# Side-chain swaps in a minibinder against ribosomal protein eS24

The target is small ribosomal subunit protein eS24 from Candidatus Methanollivieraceae.

Target sequence: MNIEILEKRKNGLLGREEIRFRVEHDGATPKREEVVKKLVSILGAEEKLLILDSLKTGHGKREAMGYAKIYDDEETLKDVERIKEEGKDDVNK

Starting binder: DLLSVTVYALVDEYEEFVKELVKKLRKHGLNATFYRDKNGNYWIKIFFLAKSKREGRRIYLRIKFIFDNFIRELEEEKGYEGGSYYMYAEESQ

Predicted structure:
């Protein structure tokens, strides 16, 4: 499989990079673990700081579009992900 | 002493749905507009002020939740995979 980085932008508010990428593959949709390992290698990131947010197979099943985040450090990751989880507990929509 | 934040979102949807999402953001009290770049891509631009970085992060993640809910609702109505978006923020002085 081949990965092409389409967008790489710093989100200073959240202390992370926002990564938009494309995966070219033959046959089955790539496993998330395989994509994460390839992204880490391409971007020179620490695996514990990278979160794969989404991976959606496109029409035709030879291409998937993905979105990943790379935090500056573990503390920032914990803080932002905690705030995200707190927002999900809002039952009134 | 307020933090000024601009959120940019690339939205892969038809103009009519981008307009609906902007309306939804405005109903939540957000200063939202959209524009089309020179390549024909739709962007939504959102301004807000926050008392702190933590509040800014909370508002940003709430915006992301609004986008996610809108896309989910759109998928349910159209009966197939909905559009995607790519989002980041910039802080200003």
């Amino acid at each position: 499989m081949n990965i092409e980085i389409l967008e790489k932008r710093k989100n200073g508010l959240l202390g992370r990079e926002e990564i938009r990428f494309r995966v070219e593959h033959d046959g089955a949709t790539p496993k998330r673990e395989e994509v994460v390992k390839k992204l880490v290698s391409i971007l020179g990131a620490e695996e514990k700081l990278l979160i794969l947010d989404s991976l959606k197979t496109g029409h035709g099943k030879r291409e998937a579009m993905g979105y990943a985040k790379i935090y500056d450090d573990e503390e920032t990751l914990k803080d932002v992900e905690r705030i995200k989880e707190e927002g999900k507990d809002d039952v009134n929509k | 002493d307020l933090l000024s934040v601009t959120v940019y979102a690339l939205v892969d949807e038809y103009e009519e749905f981008v307009k609906e999402l902007v309306k939804k953001l405005r109903k939540h009290g957000l200063n939202a507009t959209f524009y089309r770049d020179k390549n024909g891509n739709y962007w939504i631009k959102i301004f807000f002020l926050a008392k702190s970085k933590r509040e800014g992060r909370r508002i940003y993640l709430r915006i992301k939740f609004i986008f996610d809910n809108f896309i989910r609702e759109l998928e349910e109505e159209k009966g197939y995979e909905g559009g995607s978006y790519y989002m980041y923020a910039e802080e200003s002085q």

All structures and changes in binding described here are computational predictions, unconfirmed by measurement.

## S4R

In which direction does S4R push predicted binding?

Result: Nowhere; it stays about level. Neither Ser4 nor Arg4, in the binder's first strand, makes steady contact with the target, though neighboring Val5 loses its contact with target Leu13. The parent sequence, meaning the best design so far, remains the starting binder.

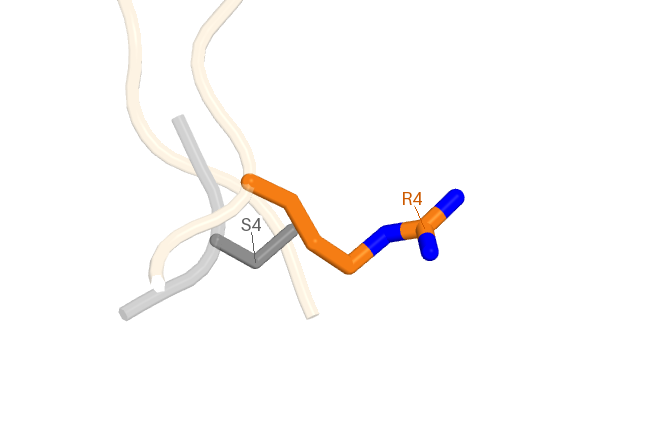
S4R, with no target residue close enough to draw; close-ups show old side chains in gray, new ones in orange and target residues in blue. Here and below, any dashes link polar atoms that lie close in one sampled model; the text follows the consensus of the predictions, so the two can differ.

## F65R

If F65R were made, would predicted binding suffer?

Result: No, it would improve greatly. Phe65, in the binder's second helix, has no steady target contact. Arg65 hydrogen-bonds to the backbone of target Lys84 and Gly87 and rests against Gly87, Lys88 and Val91. Its long, positive side chain probably suits the exposed carbonyls toward the end of this target helix. This mutant becomes the parent sequence.

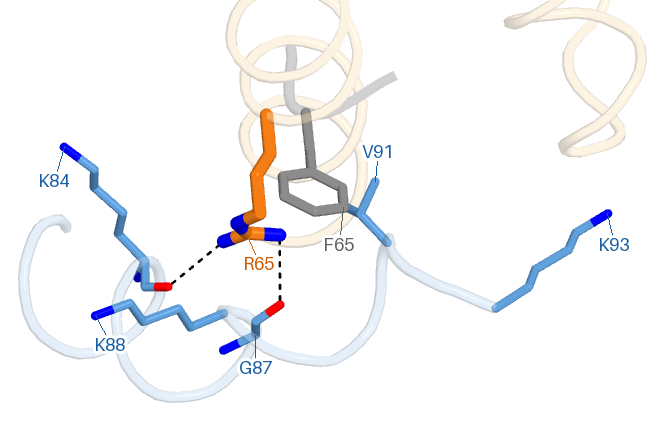
F65R with target Lys84, Gly87, Lys88, Val91 and Lys93.

## N39R + L61T

Can you tell whether N39R + L61T compromises predicted binding?

Result: Yes, severely. Binder loop position 39 lacks steady contact with either side chain. In the second helix, Leu61 covers target Val80, Ile83 and Lys84, whereas the shorter Thr61 only grazes Ile83. Binder Arg54 and Arg58 also lose Ile83. Reduced nonpolar packing is the likelier cause, although the swaps are not separated.

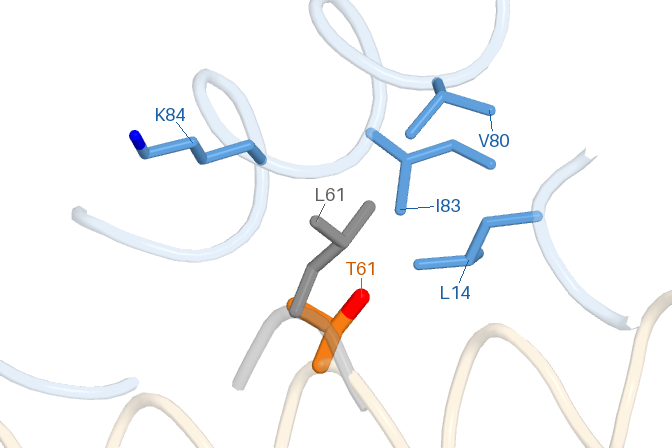
L61T with target Leu14, Val80, Ile83 and Lys84.

## I66T + E75N + Y88F

Which way does I66T + E75N + Y88F move predicted binding?

Result: Downward. In the binder's second helix, Thr66 gives up the packing of Ile66 against target Val91, and neutral Asn75 cannot keep the salt bridge from Glu75 to target Lys56. In the fourth strand, Phe88 still lies against target Arg9 but trades Glu18 for Asn11. Any of these could contribute.

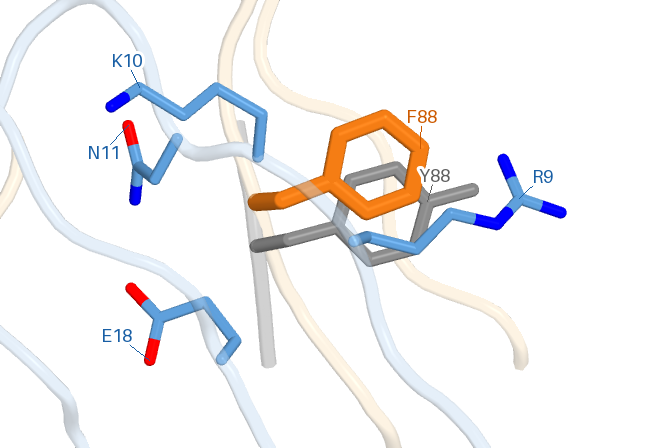
Y88F with target Arg9, Lys10, Asn11 and Glu18.

## G83A + Y86F

Would predicted binding suffer if G83A + Y86F were made?

Result: No, it would improve. Binder loop residue Gly83 only brushes target Lys56, and Ala83 has no steady contact. In the fourth strand, Phe86 loses tyrosine's hydrogen bond to the target Glu18 backbone but keeps its packing against Glu7, Arg9, Glu18, Ile19, Arg20 and Tyr67, so the ring seems to matter more than the hydroxyl.

Elsewhere, binder Asp12 pairs with target Arg20, Tyr88 hydrogen-bonds to target Arg9, and Ala89 meets target Leu13. Neither swap can be credited alone, and both enter the parent sequence.

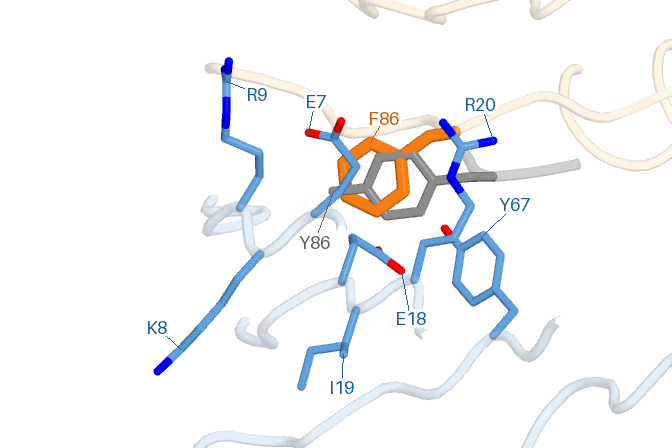
Y86F with target Glu7, Lys8, Arg9, Glu18, Ile19, Arg20 and Tyr67.

## S84E

Is S84E predicted to compromise binding?

Result: No, binding is expected to stay intact. Ser84, in a binder loop, has only glancing contact with target Arg20, while Glu84 forms a salt bridge with it. This brings no clear gain, perhaps because binder Asp12 already pairs with that arginine. The parent sequence keeps serine.

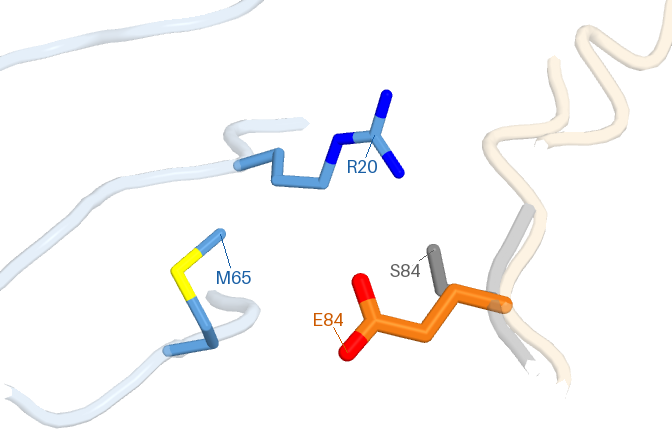
S84E with target Arg20 and Met65.

## V5N + R54N + Y60S

In which direction does V5N + R54N + Y60S push predicted binding?

Result: Steeply downward. Binder Val5 packs against target Leu13, and Arg54 against target Ile83. Tyr60, in the second helix, covers target Leu13 and Leu14 and hydrogen-bonds to Asn11. The small polar replacements only skim these leucines and the isoleucine, and the hydrogen bond disappears. Together they probably leave too much nonpolar surface uncovered.

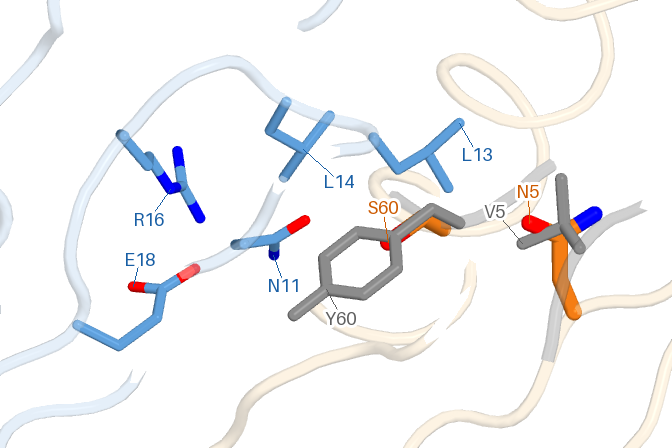
Y60S and V5N with target Asn11, Leu13, Leu14, Arg16 and Glu18.

## V5I + H28E + R58Y

If V5I + H28E + R58Y were made, would predicted binding suffer?

Result: Yes, it would. Binder Ile5 keeps valine's contact with target Leu13, and Tyr58 keeps arginine's contact with target Ile83 while adding a hydrogen bond to Glu86. However, Glu28 in the first helix loses histidine's packing and backbone hydrogen bond at target Lys93, and binder Arg57 slips off Ile83. These losses may outweigh the new bond.

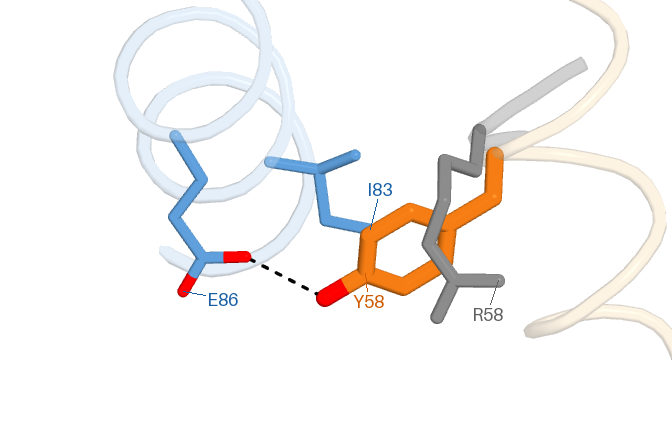
R58Y with target Ile83 and Glu86.

## R65F + E91V

Can you tell whether R65F + E91V compromises predicted binding?

Result: Yes, it does. Restoring the binder's Phe65 removes the contact with target Gly87. Val91, in the fourth strand, meets target Leu13 just as Glu91 does. Binder Arg57 and Arg58 also lose target Ile83. Since F65R helps on its own, its reversal is the likelier cause.

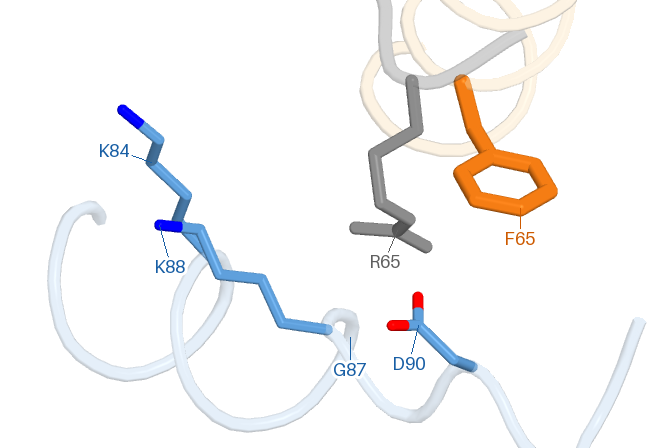
R65F with target Lys84, Gly87, Lys88 and Asp90.

## L10M + R57M + N69F

Which way does L10M + R57M + N69F move predicted binding?

Result: Downward. Binder Met10 reaches target Glu7 better than leucine does, and position 69 makes no steady contact either way. Arg57, in the second helix, spans target Leu13, Leu14, Val80 and Ile83 and hydrogen-bonds to the Leu13 backbone. Met57 keeps the rest but loses Leu13 entirely, a plausible though unisolated cost.

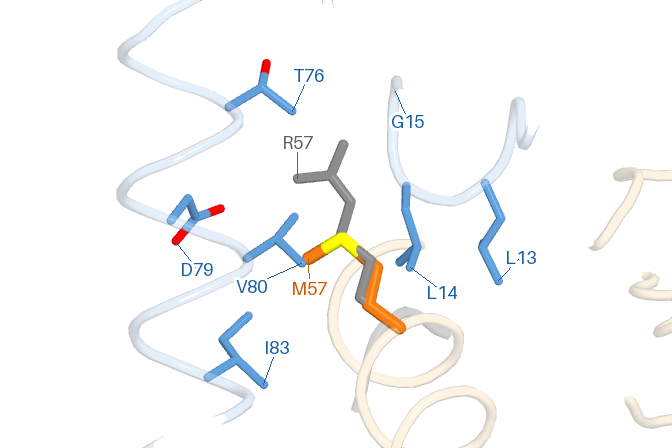
R57M with target Leu13, Leu14, Gly15, Thr76, Asp79, Val80 and Ile83.

## R54Q + Y88N + E91K

Would predicted binding suffer if R54Q + Y88N + E91K were made?

Result: Yes, greatly. Binder Gln54 loosens arginine's contact with target Ile83. Asn88 bonds to the target Lys10 backbone and stays near Asn11, but forfeits tyrosine's packing and hydrogen bond with Arg9. Lys91 retains target Leu13, which binder Val5 and Lys53 lose. Thinner packing across several patches probably contributes.

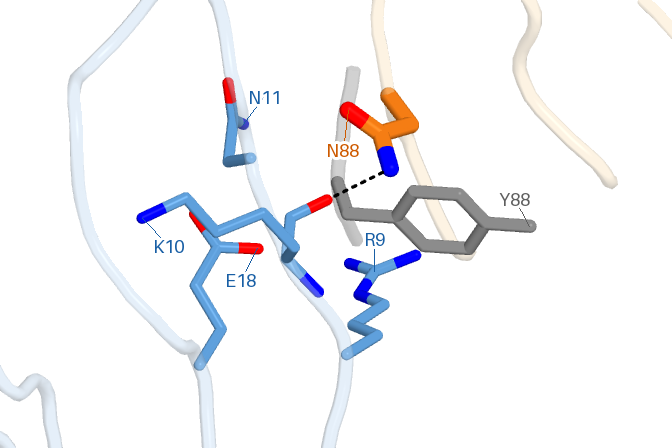
Y88N with target Arg9, Lys10, Asn11 and Glu18.

## R54Y + R62M

Is R54Y + R62M predicted to compromise binding?

Result: No, binding is expected to remain about the same. In the binder's second helix, Tyr54 preserves arginine's packing against target Ile83 and adds a hydrogen bond to Glu86. Met62 reaches target Val91, where Arg62 has no steady contact. A large side chain at 54 may therefore suffice without a charge. Neither swap is carried forward.

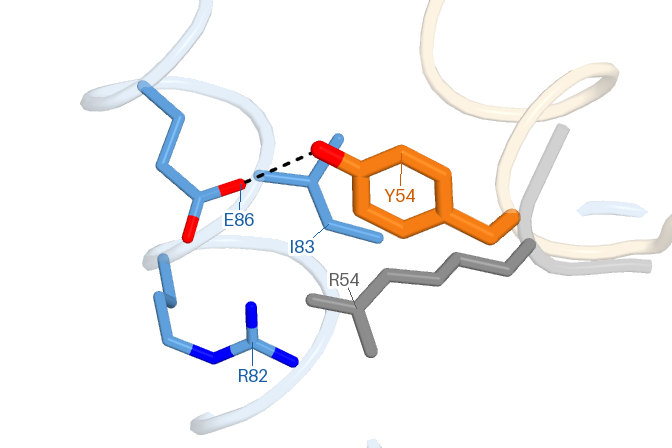
R54Y with target Arg82, Ile83 and Glu86.

## G56S

In which direction does G56S push predicted binding?

Result: Sharply downward. Gly56 and Ser56, in the binder's second helix, both make only marginal contact with target Leu13, so the contacts do not explain the drop. Possibly even a small side chain crowds the binder's fold or the approach of Leu13.

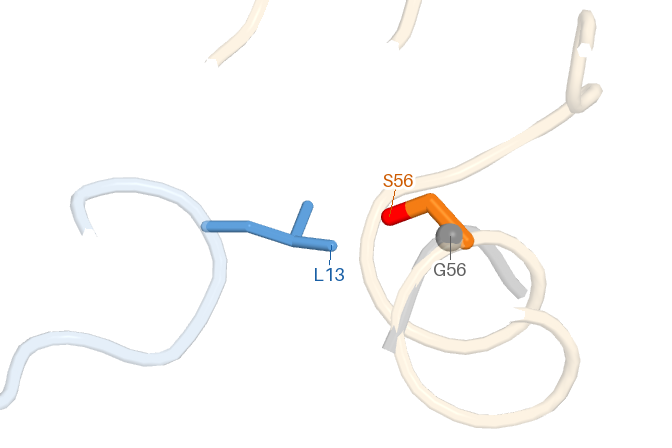
G56S with target Leu13.

## Y60W + R65L + Y85E

If Y60W + R65L + Y85E were made, would predicted binding suffer?

Result: Yes, it would. Binder Trp60 still covers target Leu13 and Leu14 and reaches Arg16, but lacks tyrosine's hydrogen bond to Asn11. Leu65 loses arginine's contact with target Gly87. In the fourth strand, Glu85 replaces a scarcely engaged tyrosine and bonds to target Ser54 and Lys56, apparently too little to compensate.

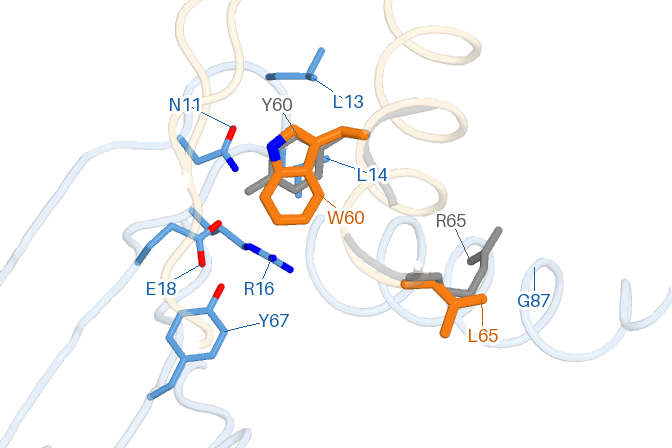
Y60W and R65L with target Asn11, Leu13, Leu14, Arg16, Glu18, Tyr67 and Gly87.

## N41R + K64E + E91A

Can you tell whether N41R + K64E + E91A compromises predicted binding?

Result: It doesn't; it strengthens it. In the binder's third strand, Arg41 replaces an unengaged asparagine and pairs with target Glu7, despite lying near positive Arg20. In the second helix, Lys64 only brushes target Asp53, whereas Glu64 forms salt bridges with target Arg16 and Lys69. Ala91 keeps little of glutamate's contact with target Leu13.

Better charge matching is a reasonable explanation, though no swap is isolated. All three enter the parent sequence.

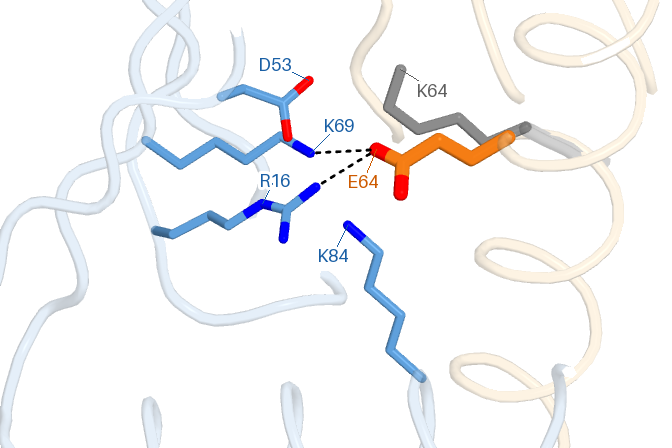
K64E with target Arg16, Asp53, Lys69 and Lys84.

## E13I + R57I + L61F

Which way does E13I + R57I + L61F move predicted binding?

Result: Neither way; it stays roughly put. Binder loop position 13 has no steady contact before or after. Ile57 loses arginine's backbone hydrogen bond but, unlike Met57, still packs against target Leu13 as well as Leu14, Val80 and Ile83. Phe61 keeps target Val80 and Lys84 and trades Ile83 for Leu14. Nonpolar coverage may offset the loss of the salt bridges from binder Glu64 and Glu75. The parent sequence stands.

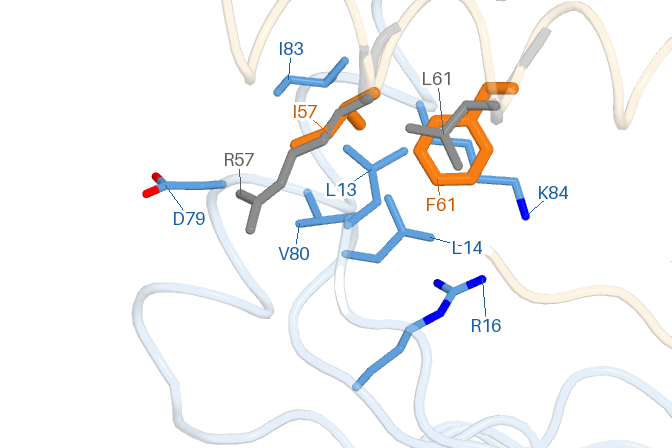
R57I and L61F with target Leu13, Leu14, Arg16, Asp79, Val80, Ile83 and Lys84.

## What this target wants from a binder

The best design carries N41R + K64E + F65R + G83A + Y86F + E91A and is predicted to bind far better than the starting binder.

Final binder: DLLSVTVYALVDEYEEFVKELVKKLRKHGLNATFYRDKNGRYWIKIFFLAKSKREGRRIYLRIERIFDNFIRELEEEKGYEGASYFMYAEASQ

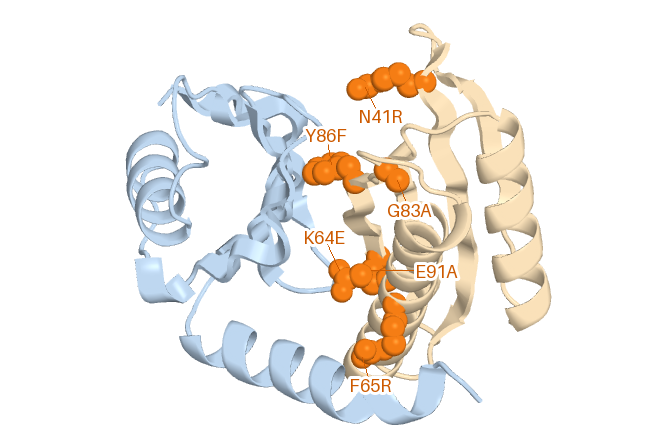
The final complex, with the target in pale blue, the binder in pale orange and side chains that differ from the start as orange spheres.

The predictions favor covering target Leu13, Leu14, Val80 and Ile83 with substantial side chains, here binder Arg54, Arg57, Arg58, Tyr60 and Leu61, helped by Val5. Tyr54, Ile57 and Phe61 appear in mutants that hold level, suggesting that coverage matters more than exact identity. On the target's strands, they favor aromatic rings at binder positions 86 and 88, with Tyr88 hydrogen-bonding to target Arg9.

The best-supported gain is binder Arg65 against the target helix around Lys84 and Gly87. Complementary charges are also favored, on less direct evidence: binder Arg41 opposite target Glu7, Glu64 opposite Arg16 and Lys69, Asp12 opposite Arg20, and Glu75 opposite Lys56. An added salt bridge does not guarantee a gain, as S84E shows.

The predictions argue for keeping binder Gly56, where even serine is very costly, and against replacing Arg65 with phenylalanine or leucine. They also disfavor smaller or more polar replacements such as Asn5, Asn54, Gln54, Ser60, Thr61 and Asn88, although these appear only in combined swaps.